Researcher: A tryptophan in a loop, with acidic residues for company, marks this site on aminoglycoside N(6')-acetyltransferase type 1 from Sphingomonadaceae. The design facing it is a 75-residue minibinder.

The target is: MTSPPVSSSTIPMPRAAAAAARASRSDRLKVAPARPSDIPAWADMRAALWPDADRDELEEELEFLLDEPDRLWNLILFNEGGRPVGFAEVQLRALFDGSPVEPYPHLEAIWIAPEHRRSGAARMLLDAIEARARAGDYEMLGSDADLDNILSHQWHEALGFEEAGRQVLYRKPL

The starting binder is: METPKEFVERSIKEKKSKKEFRRLFRKEGGASFTYAQIQEAKRAVEEPGTSPEQRAQYEDTLSGYEIFKKYYGNQ

Predicted complex (target, then binder):
């Protein structure tokens, strides 16, 4: 389950200014595949995404997530100083809305540090995921949202996902 | 086809290690017990829109996860 990584409760900016500001802040961010050396920071970020979880269990899982990089795509977002400030976890799934389908990438988790939200950071992670999905000839990117979390629904729609089911399953045509 | 619960029960009977279970469960069972997926299952069994078939699948997953934690937990 993913929580919304970006708050929608900010004072609106004019569209052109918002786009320019977003591009300026994100020009120095970098996306790269997660490495074992990233585990401590990655676990801290997972704990921020899931504050009710046992942090040690969240960290233990990360070696498992790194075991099969073809099926488990894990990306870290780094700031200019090389500090992790976001992440995304993707897993190939073969069931969509309970039915067998050809394997497709599904966004399992995404999180952006508060100081980088509404700056294009989530889109950078998503762009990297989409580029990899297109290179592998996948036809969609899946995601889901908590039905009682309207901000998550708005986030998905703003990034080009469309609702595909009443468990609030999302997909983005590629 | 083996459900997640059946897969973990078989793995226990065969004395697979935790690491071996996780690798085989993903490769042969097409599934995993990651935190994100368990939270999805917990949410989905409470969701009114979840079909009876999907709910049964998620309930099996949650049951399997409890067995997994009991046998393999903290190891």
């Amino acid at each position: 389950m993913t929580s919304p990584p970006v708050s929608s409760s900010t004072i609106p900016m004019p569209r052109a200014a918002a786009a320019a500001a977003r591009a300026s802040r994100s020009d120095r961010l970098k996306v790269a595949p997660a490495r074992p050396s990233d585990i401590p920071a990655w676990a801290d970020m997972r704990a921020a995404l899931w504050p009710d979880a046992d942090r040690d269990e969240l960290e233990e899982e990360l070696e498992f997530l790194l075991d099969e990089p073809d099926r488990l795509w894990n990306l870290i977002l780094f700031n200019e100083g090389g500090r992790p400030v976001g992440f995304a976890e993707v897993q190939l799934r073969a069931l969509f809305d309970g039915s067998p389908v050809e394997p497709y990438p599904h966004l399992e988790a995404i999180w952006i540090a508060p100081e980088h939200r509404r700056s294009g950071a989530a889109r950078m992670l998503l762009d990297a995921i989409e580029a990899r999905a297109r290179a592998g000839d996948y036809e969609m990117l899946g995601s889901d949202a908590d039905l009682d979390n309207i901000l998550s629904h708005q986030w998905h729609e703003a990034l080009g996902f469309e609702e595909a089911g009443r468990q609030v399953l999302y997909r983005k045509p590629l | 086809m083996e459900t997640p619960k059946e897969f973990v029960e078989r793995s226990i009977k065969e004395k697979k290690s935790k690491k071996e279970f996780r690798r085989l469960f993903r490769k042969e069972g097409g599934a995993s017990f990651t935190y994100a997926q368990i939270q999805e299952a917990k949410r989905a069994v409470e969701e009114p829109g979840t079909s009876p078939e999907q709910r049964a699948q998620y309930e099996d997953t949650l049951s399997g996860y409890e067995i997994f934690k009991k046998y393999y937990g903290n190891q």

Modeller: All structures and binding effects here are predictions, not measurements, and may be mistaken. Each variant is built on the incumbent, the best design so far, and compared with it.

Researcher: What does swapping the binder's lysine 69 to alanine do in helix 4?

Modeller: It is predicted to be deleterious. Lys69 has no stable contact with the target, yet the alanine variant cannot be placed reliably. The contacts don't explain why.

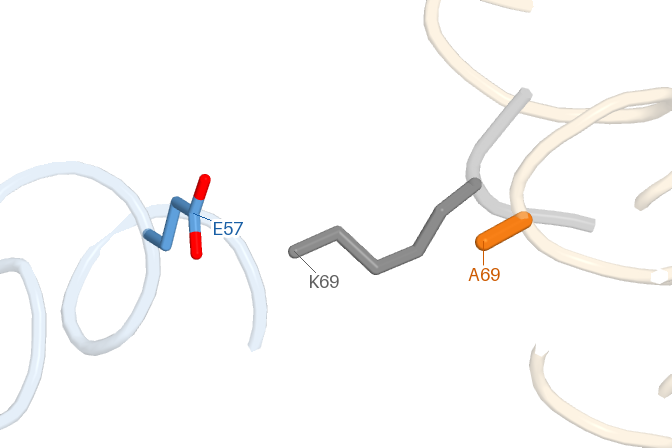
Lysine 69 to alanine, with the old side chain gray, the new one orange and target Glu57 blue. These views use one predicted model apiece and draw its polar contacts as dashes; the text follows the consensus of the predictions, so the two can differ.

Researcher: And tyrosine 35 to leucine, in helix 3?

Modeller: The prediction is strongly deleterious. Tyr35 rests against target Trp50, Ala53 and Leu58, with a backbone hydrogen bond to Glu61. With leucine, no dependable binding arrangement emerges, suggesting that a smaller, branched side chain cannot replace the broad ring.

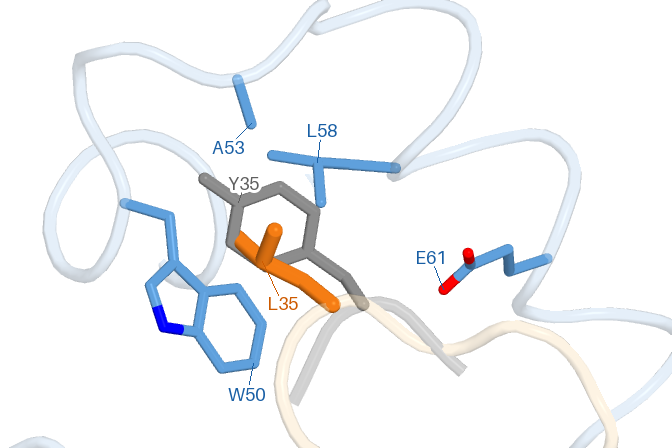
Tyrosine 35 to leucine, with target Trp50, Ala53, Leu58 and Glu61.

Researcher: What about arginine 22 to lysine in helix 2, with arginine 43 to proline in helix 3?

Modeller: Together they are predicted to be strongly deleterious. Arg22 lies against target Phe64, while Arg43 touches target Met1 and Asp146 and forms a salt bridge with Asp144. The variant's placement is uncertain. Proline may disturb the helix, but neither swap can be blamed alone.

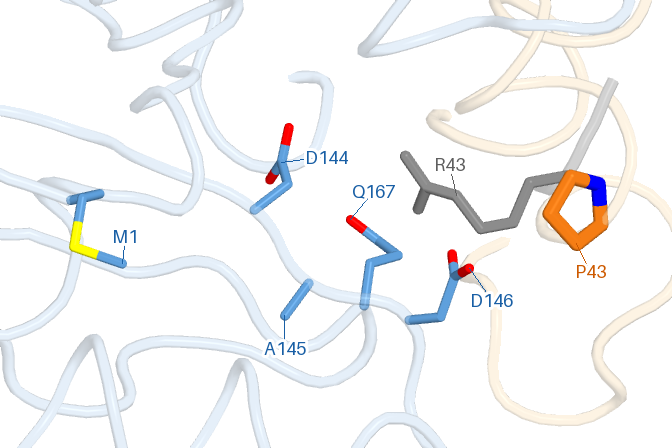
Arginine 43 to proline, with target Met1, Asp144 and Asp146.

Researcher: And arginine 43 to valine by itself?

Modeller: That is predicted to be deleterious, with no convincing docked position. Valine is short, uncharged and less suited to helices, so it probably serves poorly opposite the target's aspartates.

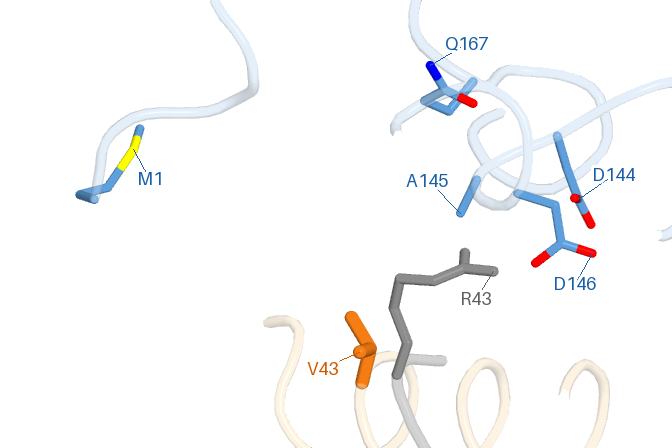
Arginine 43 to valine, with target Met1, Asp144 and Asp146.

Researcher: In helix 2, how do arginine 22 to proline and arginine 26 to tyrosine fare together?

Modeller: They are predicted to be neutral, so the incumbent stays. Pro22 still meets target Phe64. Tyr26 keeps arginine's packing against target Phe64, Glu68 and Leu72, trading the Glu68 salt bridge for a backbone hydrogen bond with Arg71. The preserved packing may account for the tie.

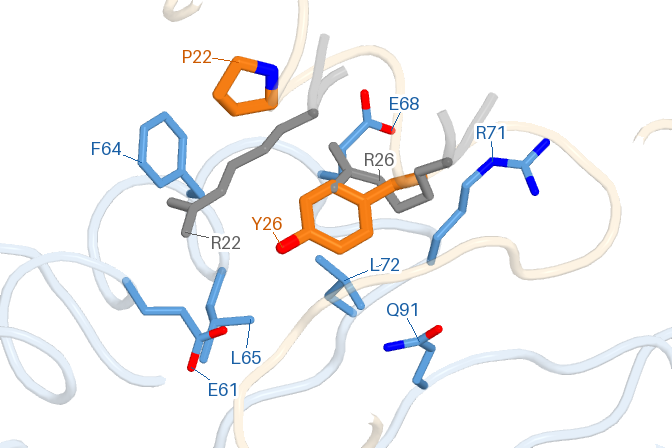
Arginine 22 to proline and arginine 26 to tyrosine, with target Phe64, Glu68, Arg71 and Leu72.

Researcher: Glutamine 37 to serine, in helix 3?

Modeller: This swap is predicted to be deleterious. Gln37 hydrogen-bonds to target Gln91 and leans on Glu108, whereas the serine variant has no reliable placement. Serine is probably too short to reach those partners.

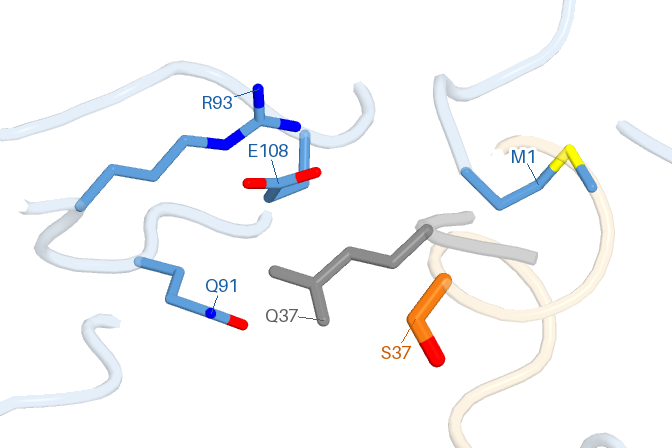
Glutamine 37 to serine, with target Gln91, Arg93 and Glu108.

Researcher: What of phenylalanine 33 to histidine, in the loop before helix 3?

Modeller: Neutral is the prediction, and it isn't kept. Either ring only grazes target Glu61. Elsewhere, binder Gln39 gains contact with target Trp50, while binder Arg26 loses target Glu68 and Leu72.

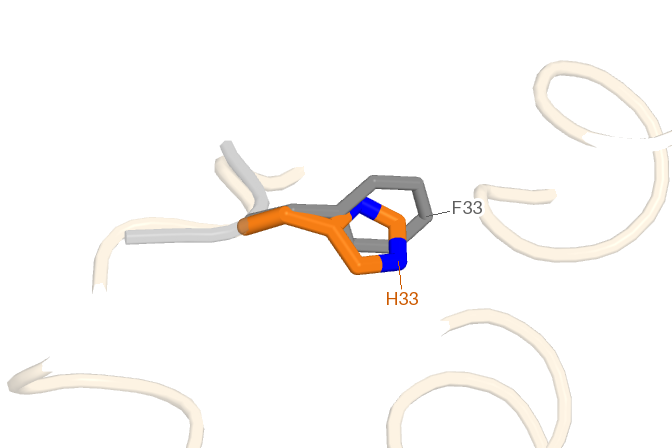
Phenylalanine 33 to histidine, with no target residue near enough to show.

Researcher: And lysine 27 to arginine, in helix 2?

Modeller: It is predicted to be beneficial, and this variant becomes the incumbent. Lys27 has no lasting partner, but Arg27 lies against target Glu68 and forms a salt bridge, perhaps helped by its longer reach. Binder Pro48 also picks up target Leu169.

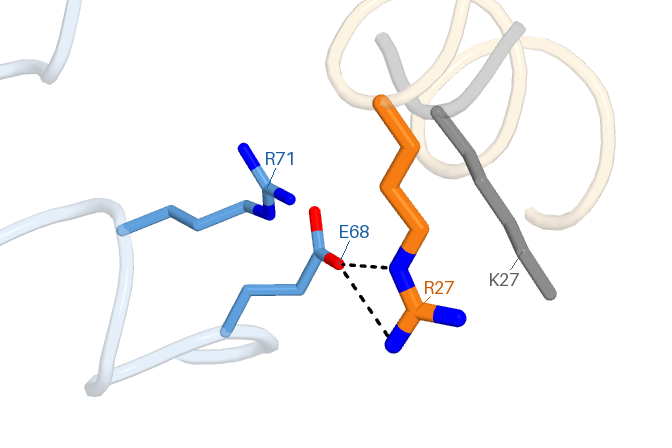
Lysine 27 to arginine, with target Glu68 and Arg71.

Researcher: How about serine 32 to alanine, in the loop after helix 2?

Modeller: The predicted effect is deleterious. Ser32 hydrogen-bonds to target Gln91, which alanine, lacking the hydroxyl, merely brushes. That lost bond is a plausible cause, though packing by binder Arg27 and Pro48 also goes.

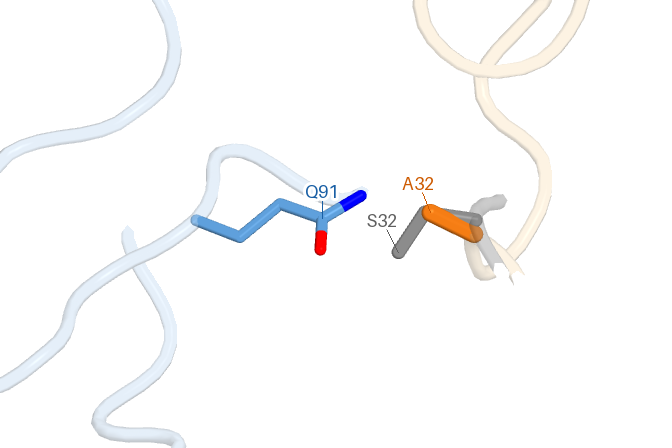
Serine 32 to alanine, with target Gln91.

Researcher: Tyrosine 35 to leucine together with arginine 43 to lysine?

Modeller: The pair is predicted to be strongly deleterious, leaving the binder's position unresolved. In this incumbent Arg43 only skims target Asp144 and Asp146, while Tyr35 retains its contacts around target Trp50. The leucine's earlier showing suggests it could suffice for the loss, and lysine's share is unknown.

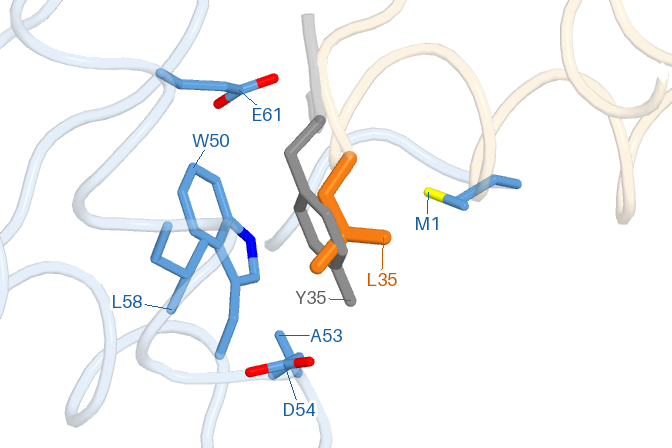
Tyrosine 35 to leucine, with target Trp50, Ala53, Asp54, Leu58 and Glu61.

Researcher: What does glutamate 40 to tryptophan do in helix 3?

Modeller: It is predicted to be deleterious. Glu40 forms a salt bridge with target Arg93, despite sitting near the like charges of Glu108 and Asp144. Tryptophan instead rests on target Asp144 and Ala145, which apparently doesn't repay the lost charge pair.

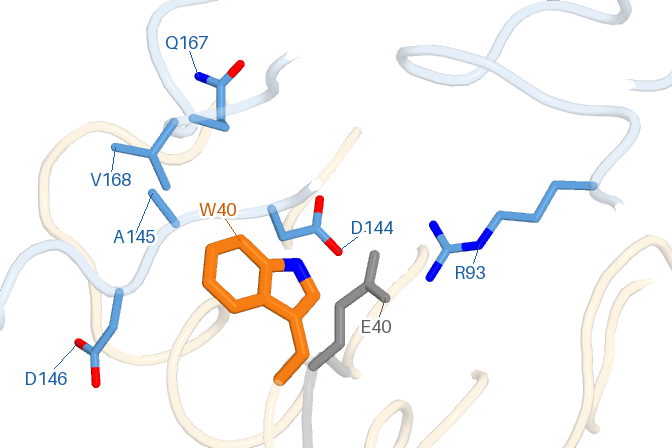
Glutamate 40 to tryptophan, with target Arg93, Asp144 and Ala145.

Researcher: And arginine 23 to lysine, in helix 2?

Modeller: That is predicted to be neutral and isn't carried forward. Arg23 has only glancing contact with target Phe64, Asp67 and Glu68, and lysine with Glu68. Keeping the charge at so loose a contact probably changes little.

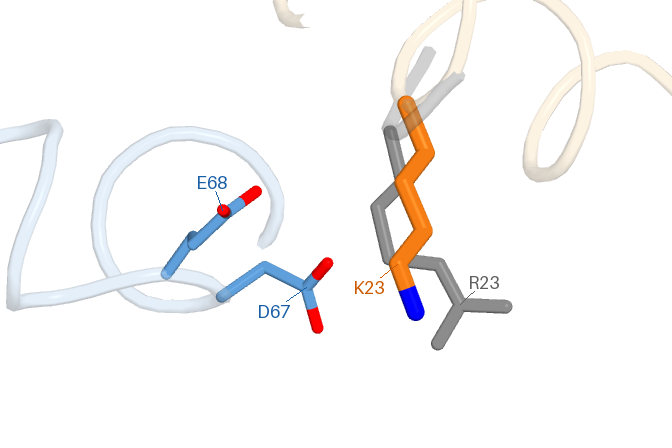
Arginine 23 to lysine, with target Asp67 and Glu68.

Researcher: Glycine 29 to leucine, in the same helix?

Modeller: The swap is predicted to be strongly beneficial, and joins Arg27 in the incumbent. Glycine has no steady partner and leucine hardly reaches target Leu95, so direct contact explains little. However, binder Ser32 gains packing against target Phe64, and binder Gln37 against target Arg93 and Glu108. Leucine favors helices far more than glycine does, so it may steady the helix end and adjoining loop.

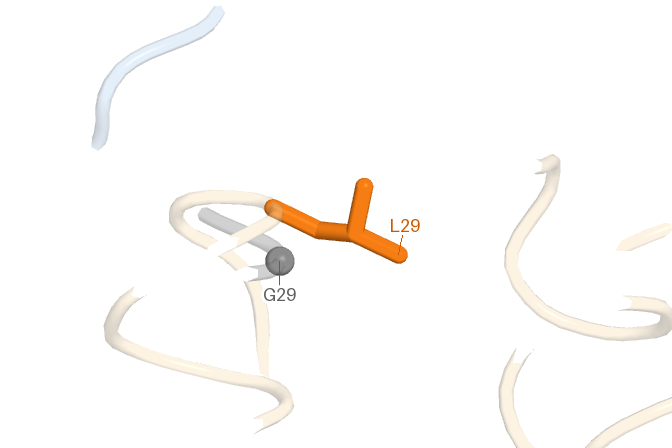
Glycine 29 to leucine, with no target residue near enough to show.

Researcher: What about threonine 34 to asparagine, just before helix 3?

Modeller: Strongly deleterious, the predictions say. Thr34 nestles against target Glu61 and Phe64, while asparagine scarcely meets Glu61 and Gln91. Binder Arg22 also loses a salt bridge with target Glu60. Threonine's branched shape and methyl group probably provide a fit that the more polar amide cannot.

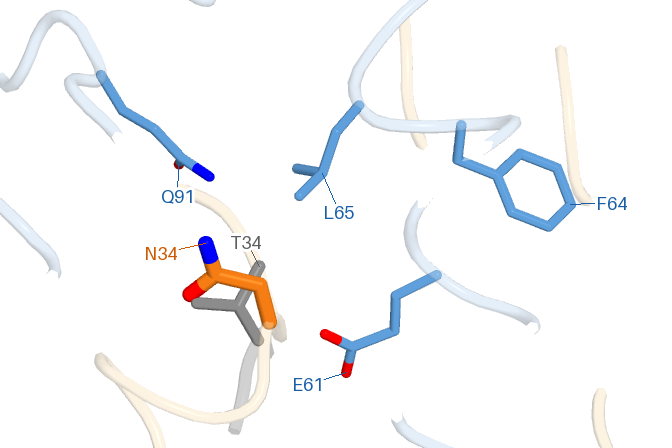
Threonine 34 to asparagine, with target Glu61, Phe64 and Gln91.

Researcher: And arginine 26 to leucine in helix 2, with glutamine 57 to phenylalanine in helix 4?

Modeller: The combination is predicted to be beneficial, and both enter the incumbent. Leu26 gives up the salt bridge with target Glu68 but removes a positive charge beside Arg71. It keeps packing against those residues and Leu72, and adds Phe64 and Gln91. Where Gln57 just brushes target Gly98, Phe57 covers Leu95, Asp97 and Gly98. Binder Arg23 also takes up a salt bridge with target Glu68. Broader packing may explain the gain, but the credit can't be divided.

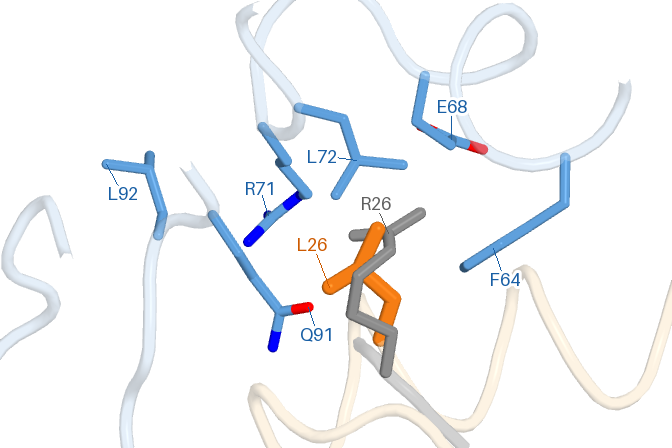
Arginine 26 to leucine, with target Phe64, Glu68, Arg71, Leu72 and Gln91.

Researcher: How about glutamate 40 to glycine in helix 3, with tyrosine 58 to arginine in helix 4?

Modeller: This variant is predicted to be deleterious. Glycine loses the salt bridge with target Arg93 and may loosen the helix. Arg58 replaces tyrosine's hydrogen bonds to target Asp97 and Gln167 with a salt bridge to Asp97. Either swap, or both, could be responsible.

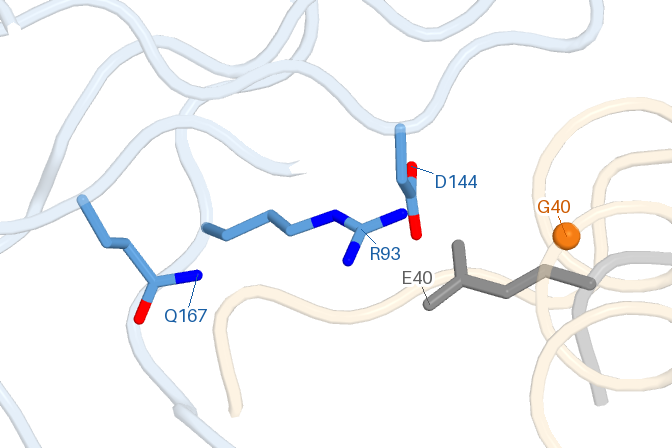
Glutamate 40 to glycine, with target Arg93, Asp144 and Gln167.

Researcher: Which design comes out best overall?

Modeller: The one carrying Leu26, Arg27, Leu29 and Phe57. It is predicted to be far better than the start, with a confidently modelled interface.

Its sequence is: METPKEFVERSIKEKKSKKEFRRLFLRELGASFTYAQIQEAKRAVEEPGTSPEQRAFYEDTLSGYEIFKKYYGNQ

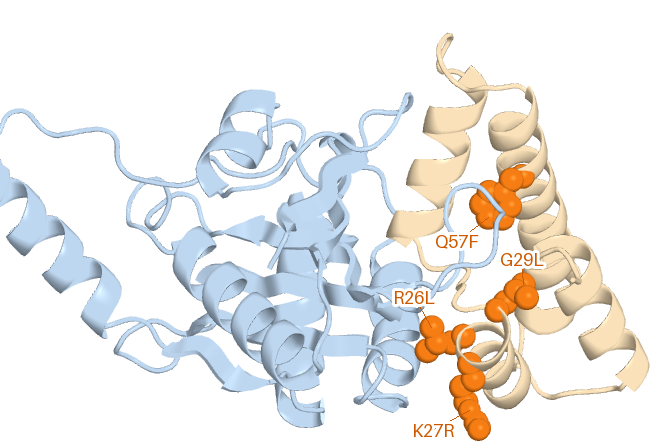
The final complex, with the target pale blue, the binder pale orange and side chains that differ from the start as orange spheres.

Researcher: So what does this target want from a binder?

Modeller: The predictions favor tyrosine at binder position 35 against target Trp50, beside a threonine at 34 that fits target Glu61 and Phe64. They also favor matched polar partners: binder Ser32 and Gln37 for target Gln91, binder Glu40 for target Arg93, and binder Arg43 for target Asp144 and Asp146.

Hydrophobic side chains at binder positions 26 and 57 are favored as a pair, facing target Phe64 and Leu95 respectively. Leucine is preferred to glycine at 29, and arginine to lysine at 27, although Arg27 ends up beside target Arg71 without its Glu68 salt bridge.

The predictions argue against shrinking the binder's Tyr35 or Gln37, putting asparagine at 34, or removing those polar partners. They also favor keeping binder Lys69 over alanine, even though it has no steady contact with the target.